# Substitutions in a nanobody against a Sphingopyxis DUF6894 protein

The target is a DUF6894 domain-containing protein from Sphingopyxis.

Target sequence: MPRFFFHLFDGAEEIDAQGSELDDDASALREAIRFGGGLLRDDPDMLVRDQGLRINVTDESGELNCALIVQIVDAKWRPPPGG

Starting nanobody, numbered sequentially along the chain: QVQLQESGGGLVQPGGSLRLSCAASGFTLDDGFMYWVRQAPEKGLEWVSTIRLSIGRTYYKDSVKGRFTVSRDNAKNTLYLQMNSLKPEDAAQYYCAKPKGLASRGRDFDDEYIYRGQGTQVTVSS

Predicted complex (target, then binder):
């Protein structure tokens, strides 16, 4: 079974050294969603404190398989005038 | 080999206190997540609390917030649950749990995805 690693970035870093054996890429994506969802359910303030949540899912070689990114978008925010 | 052993349960009156211990072996209490969960008769496993070990941040089910406190002693490789102001609805078999890998399946505490011990019984009666 392939092994996937779930690295969390939310102002702090949690590097997954152990990994999880899962059936396939779709299973890894679902696991990342459950992980991020659980974190947000338990600590909704994390998105305010650190301006986002990122979970990188990598394989054993360290190659990125997918990423879950959750952000709050302020509807009143406007991009600064570009150059 | 990851092993967890819970202890410290017992019989207590409503309003009383207990401290549960979770002795861990096969890993250290320095990163990742650990949980306390409980099981009452005819119910599934219920989430009670979480600790994010790298930063010591703790989270609690609303009904126990302010009454229960998770702590740890890394020298003893042991996680604790201090339970104060106990109520009859807190009576259950209590388990500490560690997800397999860093990733949590949210509050899915199926044995396929977690390690846990045999549990320790908490009984609250007048």

All structures here, and all verdicts on whether binding rises, falls or holds, are computed rather than measured.

## Step 1: F33L and K100I

The parent, meaning the best design so far, is the starting nanobody. Its Phe33, in CDR1, rests against target Leu8, Phe35 and Leu39, while Lys100, in CDR3, has no steady partner. Does the F33L/K100I variant lose affinity?

Prediction: No, affinity is about preserved, and the parent stays. The pose shifts, with Leu33 keeping target Phe35 and Leu39 but losing Leu8. Ile100 finds no steady partner either. New polar contacts, including a salt bridge from binder Arg57 to target Asp10, may offset the lost packing.

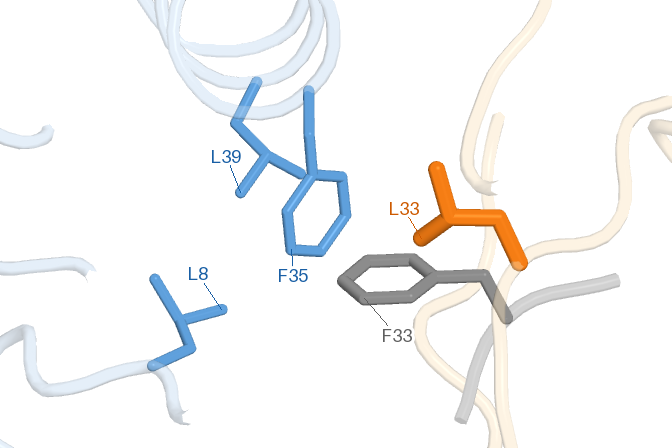
F33L with target Leu8, Phe35 and Leu39, showing the old side chain in gray, the new in orange and target residues in blue. These views use one predicted model apiece and draw its polar contacts as dashes; the text goes by what most predictions agree on, which may be fewer bonds.

## Step 2: L102Y

Binder Leu102, in CDR3, lies against target Glu14, Asp16 and Phe35. Which tag fits L102Y: better, worse or tie?

Prediction: Worse. Tyr102 still meets Asp16 and Phe35, but trades packing against Glu14 for a hydrogen bond. The compact leucine probably fits this spot better than a large polar ring.

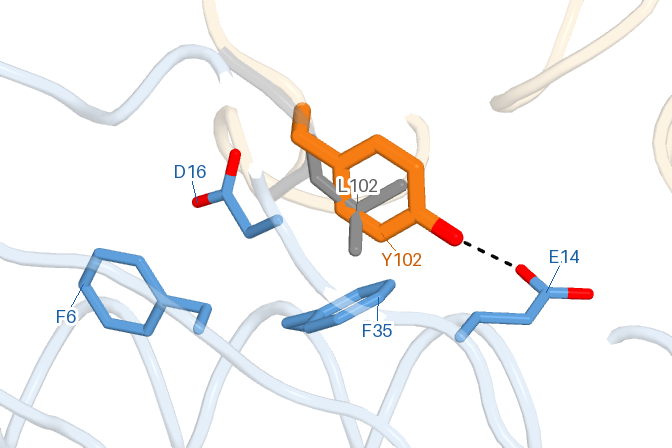
L102Y with target Phe6, Glu14, Asp16 and Phe35.

## Step 3: G101Y and A103L

In CDR3, Gly101 grazes the target loop from Gln18 to Ser20, and Ala103 nestles against target Phe6 and Phe35. What is the effect of G101Y with A103L on binding?

Prediction: Negative. No reliable pose emerges. Both substitutions add bulk near the target, so crowding is plausible, but neither can be blamed alone.

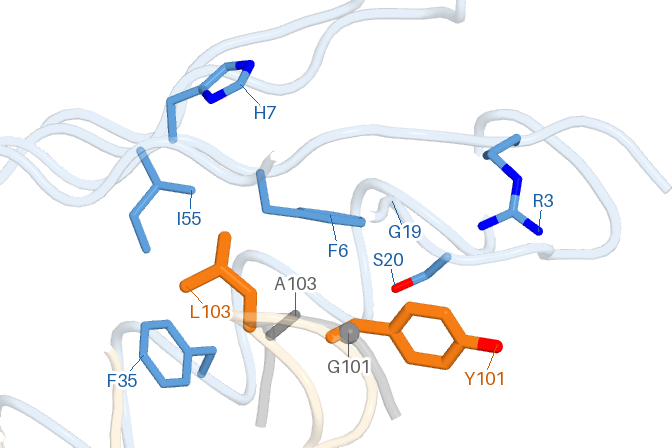
G101Y and A103L with target Arg3, Phe6, His7, Gly19, Ser20, Phe35 and Ile55.

## Step 4: G32A and F33E

In CDR1, Gly32 brushes target Glu14, and Phe33 covers target Leu8, Phe35 and Leu39. Is G32A with F33E favourable for binding?

Prediction: No, strongly unfavourable. The binder cannot be placed with confidence. Burying a carboxylate among hydrophobic side chains is usually costly, and alanine may also disturb a backbone shape that glycine allows.

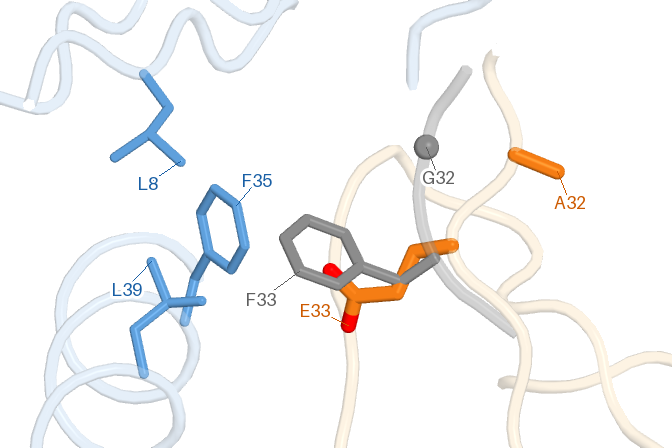
G32A and F33E, laid onto the parent's pose, with target Leu8, Phe35 and Leu39.

## Step 5: F33I and Y115N

Binder Phe33 sits on that same hydrophobic patch, whereas Tyr115, in CDR3, makes no lasting target contact. Is F33I with Y115N an upgrade over the parent?

Prediction: No, it is a large downgrade. The pose is uncertain. Isoleucine branches close to the backbone and may fit poorly, or Tyr115 may support the nanobody's own structure; this pair cannot separate the two.

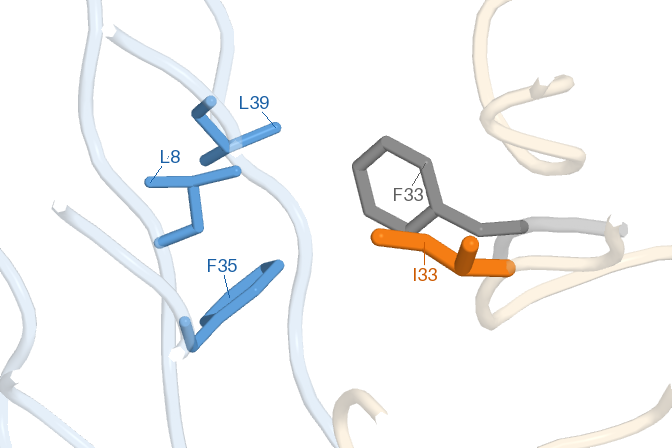
F33I with target Leu8, Phe35 and Leu39.

## Step 6: G101S and S104D

In CDR3, Gly101 skims target Gln18, Gly19 and Ser20, and Ser104 lightly touches Glu31, Arg34 and Phe35 on the target helix. If you try G101S with S104D, what do you anticipate for binding?

Prediction: An improvement, and both are carried forward. Ser101 hydrogen-bonds to target Ser20, while Asp104 sits near the like-charged Glu31. Two binder arginines exchange partners: Arg107 now pairs with target Glu31, and Arg105 pairs with target Asp42 while lying across Phe35 and Leu39. Binder Phe33, Trp47 and Tyr59 lose some packing. The new hydrogen bond, the rearrangement or both may supply the gain.

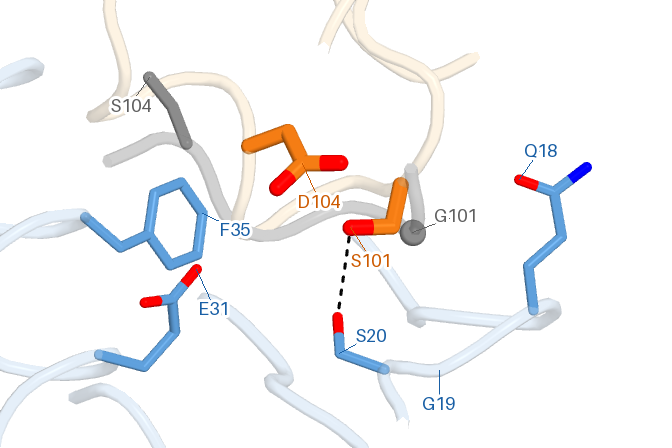
G101S and S104D with target Gln18, Gly19, Ser20, Glu31 and Phe35.

## Step 7: R107P

Binder Arg107, in CDR3, forms a salt bridge with target Glu31 and leans on target Arg34 despite their shared charge. Does the R107P variant lose affinity?

Prediction: Yes, much affinity is lost. Pro107 only grazes target Arg41, and binder Tyr59 loses its hydrogen bond to target Asp43. The missing salt bridge is a likely cause, and proline may also constrain the loop.

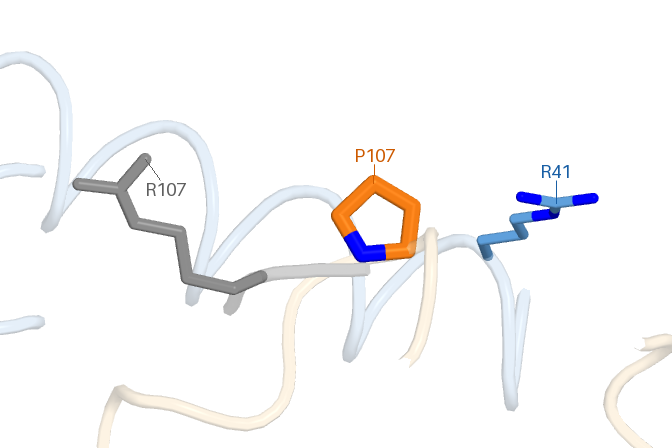
R107P with target Arg41, the parent laid onto the new pose.

## Step 8: R52F and Y59I

In CDR2, Arg52 forms salt bridges with target Asp10 and Glu14, and Tyr59 touches and hydrogen-bonds to target Asp43. Is the R52F/Y59I variant better, worse or a tie?

Prediction: Worse. The binder takes a different pose, with Phe52 against target Phe35, Gly38 and Leu39, and Ile59 against Leu39. This hydrophobic packing apparently fails to replace the polar links to the target's acidic loops.

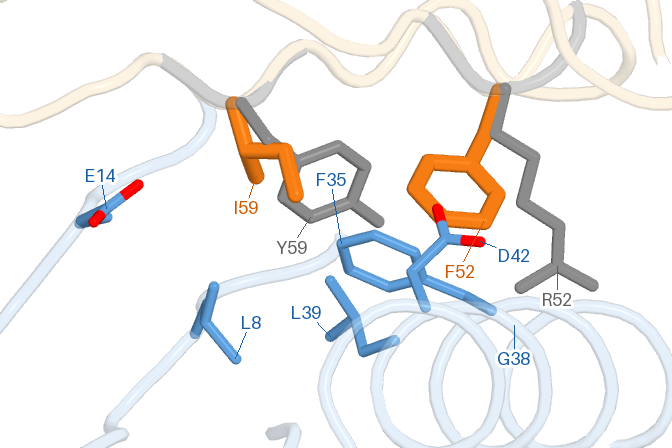
R52F and Y59I with target Leu8, Glu14, Phe35, Gly38, Leu39 and Asp42, the parent laid onto the new pose.

## Step 9: R52K and Y59N

Binder Arg52 holds target Asp10 and Glu14, and binder Tyr59 holds target Asp43. How do R52K and Y59N together affect binding?

Prediction: Negative, and by a wide margin. There is no dependable pose to inspect. Lysine keeps the charge but lacks arginine's broad hydrogen-bonding head, and asparagine lacks tyrosine's reach; either could matter.

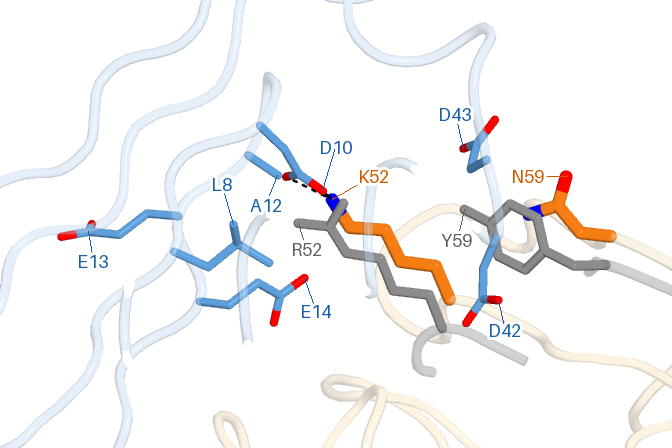
R52K and Y59N with target Leu8, Asp10, Ala12, Glu13, Glu14, Asp42 and Asp43.

## Step 10: G32K

In the current parent, the backbone of CDR1's Gly32 hydrogen-bonds to target Glu14. Could you say whether G32K is favourable for binding?

Prediction: It is highly unfavourable. Lys32 lies against Glu14 and hydrogen-bonds to the backbone of target Ile15, but the original bond is gone and no salt bridge forms. Glycine's small size probably lets the loop approach closely, which a complementary charge does not make up for.

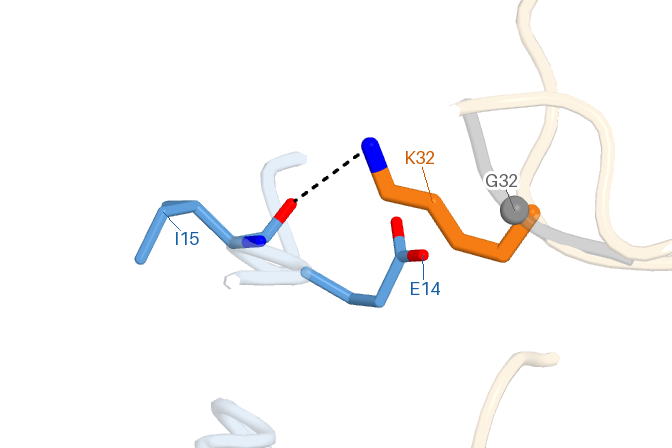
G32K with target Glu14 and Ile15.

## Step 11: R107G

Binder Arg107 reaches Glu31 and Arg34 on the target helix. Is R107G an upgrade over the parent for binding?

Prediction: No, it is a steep downgrade. Gly107 scarcely meets target Gly38 and Arg41. Binder Gly32 also loses its bond to target Glu14, and binder Arg105 lets go of target Leu39 and Asp42. Since flexible glycine and rigid proline both fare badly, losing the arginine side chain is the likely common cause.

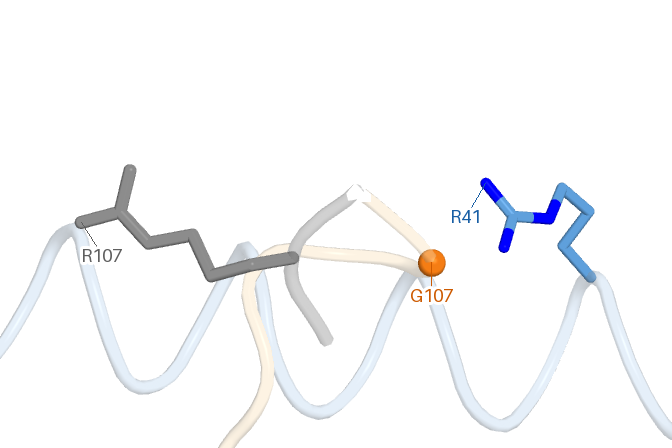
R107G with target Arg41, the parent laid onto the new pose.

## Step 12: R57W

Binder Arg57, in CDR2, rests against target Arg49, bringing two positive charges together. What would you expect of R57W for binding?

Prediction: A sharp decline. No trustworthy pose results, so contacts cannot explain it. Tryptophan may be too bulky, or arginine's charge may suit the nearby acidic target residues despite Arg49.

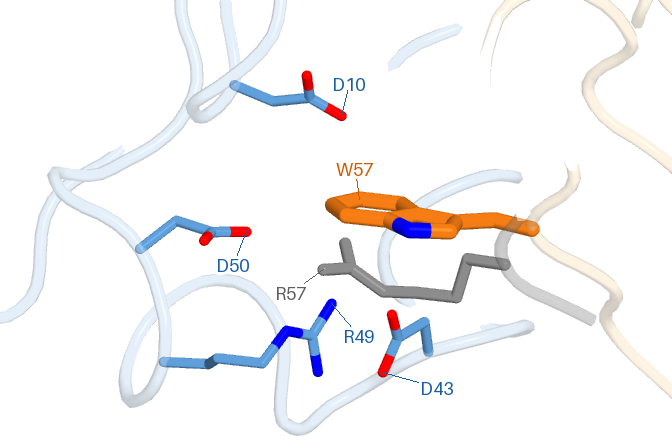
R57W with target Asp10, Asp43, Arg49 and Asp50.

## Step 13: R107Y

Binder Arg107 pairs its charge with target Glu31 and lies alongside target Arg34. Does the R107Y variant lose affinity?

Prediction: Yes, affinity is lost. Tyr107 touches and hydrogen-bonds to Glu31, without the salt bridge or the Arg34 contact. Keeping some hold on Glu31 may be why tyrosine costs less than proline or glycine.

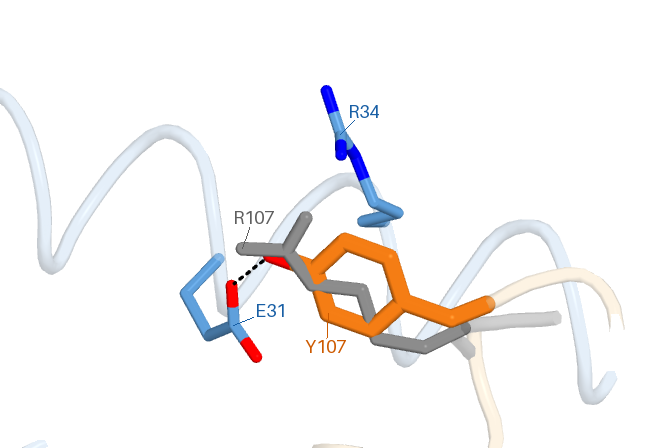
R107Y with target Glu31 and Arg34.

## Step 14: I55V

Binder Ile55, in CDR2, makes only glancing contact with target Ala12. How would you tag I55V: better, worse or tie?

Prediction: Better, so Val55 joins the parent. It touches Ala12 just as lightly, while in CDR3, Ala103 gains a backbone hydrogen bond to target Arg34. The local contacts do not explain the gain; a subtle change in seating is one possibility.

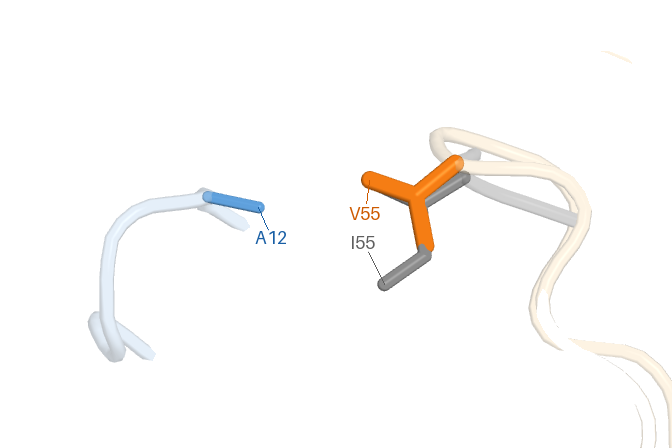
I55V with target Ala12.

## Step 15: D104Q

Binder Asp104, in CDR3, sits close to target Glu31, and both are acidic. What is the effect of D104Q on binding?

Prediction: Negative. Gln104 only brushes target Ser20 and Glu31. Binder Arg107 leaves Glu31 for target Asp42, near the like-charged Arg41, and binder Ala103 loses its bond to target Arg34. Asp104 may therefore help organise CDR3, outweighing its apparent repulsion.

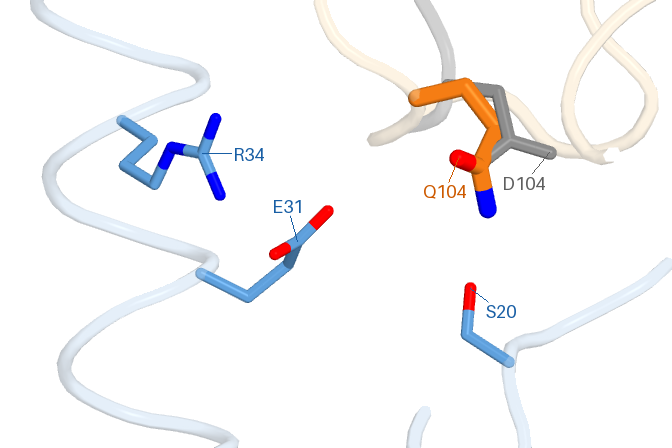
D104Q with target Ser20, Glu31 and Arg34.

## Step 16: S101E

Binder Ser101, in CDR3, hydrogen-bonds to target Ser20. Is S101E a favourable substitution for binding?

Prediction: No, very unfavourable. The modelled complex has no reliable arrangement. Glutamate may be too long here and may repel target Asp16. A size limit would also fit the Tyr101 variant in step 3.

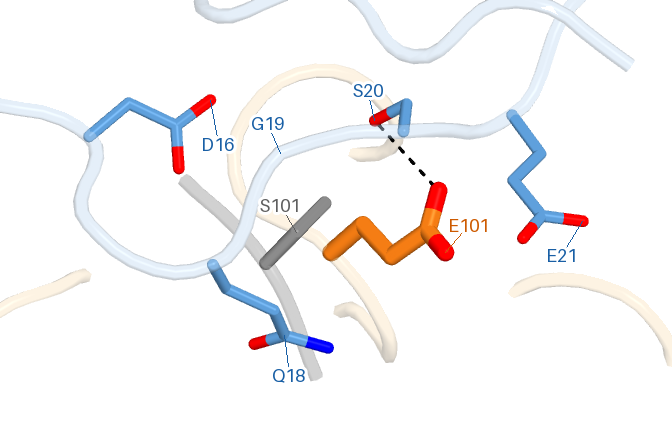
S101E with target Asp16, Gln18, Gly19, Ser20 and Glu21.

## Step 17: R105Y

Binder Arg105, in CDR3, stretches over target Phe35 and Leu39 to form a salt bridge with Asp42. Is R105Y an upgrade over the parent?

Prediction: Yes, it is an upgrade, and it is carried forward. Tyr105 keeps the Phe35 and Leu39 packing, hydrogen-bonds to Asp42 and adds a backbone hydrogen bond to target Arg34. A ring with a polar tip probably suits this hydrophobic helix face and its acidic edge.

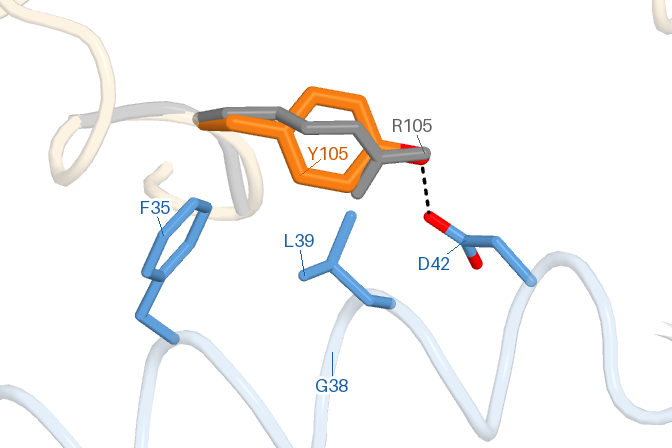
R105Y with target Phe35, Gly38, Leu39 and Asp42.

## Step 18: K100H and G106D

In CDR3, Lys100 just reaches target Gln18, and Gly106 skims target Arg34 and Arg41. If you try K100H with G106D, what do you anticipate for binding?

Prediction: A decline. His100 stays marginal, while Asp106 meets target Gly38 and forms a salt bridge with Arg41. These added contacts do not account for the loss. The cost may lie in reduced loop flexibility or a more negative binder facing an acidic target.

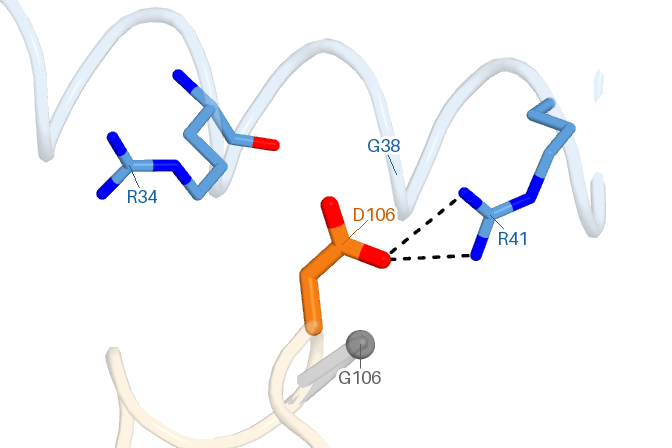
G106D with target Arg34, Gly38 and Arg41.

## Step 19: R52H

Binder Arg52, in CDR2, bridges the charges of target Asp10 and Glu14. Does the R52H variant lose affinity?

Prediction: Yes, a great deal. His52 touches and hydrogen-bonds to Glu14, and binder Ser54 gains packing there, but both salt bridges vanish. Shorter and mostly uncharged, histidine probably cannot hold both acids.

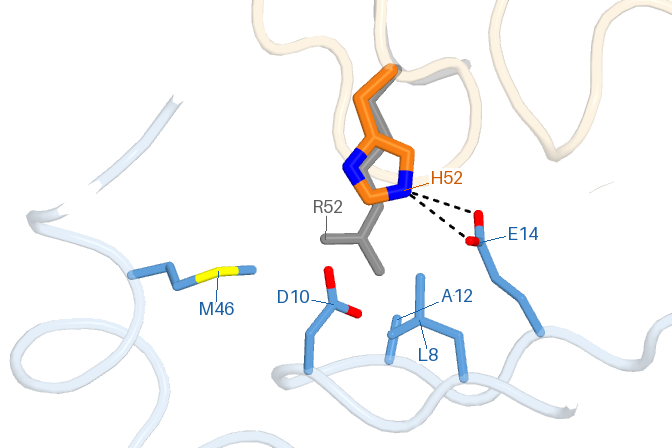
R52H with target Leu8, Asp10, Ala12, Glu14 and Met46.

## The best design

The design from step 17 carries I55V, G101S, S104D and R105Y. It is predicted to bind far better than the start, and its interface is modelled with confidence.

Final sequence: QVQLQESGGGLVQPGGSLRLSCAASGFTLDDGFMYWVRQAPEKGLEWVSTIRLSVGRTYYKDSVKGRFTVSRDNAKNTLYLQMNSLKPEDAAQYYCAKPKSLADYGRDFDDEYIYRGQGTQVTVSS

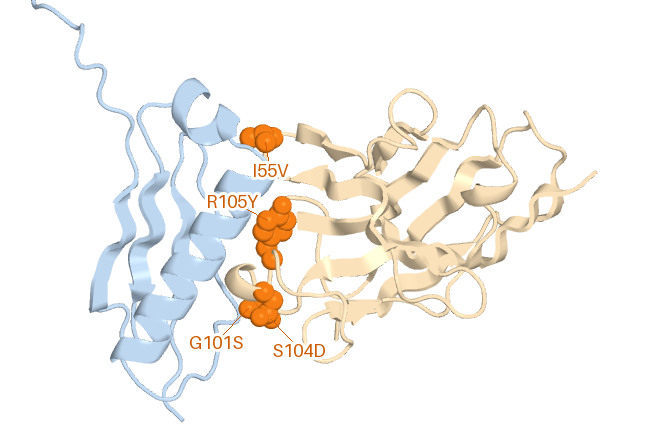
The whole final complex, with the target pale blue, the binder pale orange and side chains that differ from the start as orange spheres.

## What this target wants from a binder

At the target's acidic loops, the predictions favour arginine at binder position 52 to span target Asp10 and Glu14. Binder Ser54 and the Gly32 backbone add hydrogen bonds to Glu14, and binder Tyr59 reaches target Asp43. Elsewhere in CDR2, valine is preferred to isoleucine at 55, and arginine to tryptophan at 57.

On the hydrophobic surface around target Phe6, Phe35 and Leu39, the favoured binder places Phe33, Leu102, a small Ala103 and Tyr105, which also bonds to target Asp42. Around these, the predictions favour a small hydrogen-bonding serine at 101, aspartate at 104, and arginine at 107 to pair with target Glu31.

They disfavour bulk at binder positions 32, 101 and 102, and replacing Arg52, Arg57 or Arg107. The cautions against an acid at 33 or 106, a larger residue at 103 and losing Tyr59 are less certain, since they come only from paired substitutions. Above all, the predictions favour judging the whole interface: removing a like-charge pair or adding a salt bridge can still leave a design with weaker computed binding.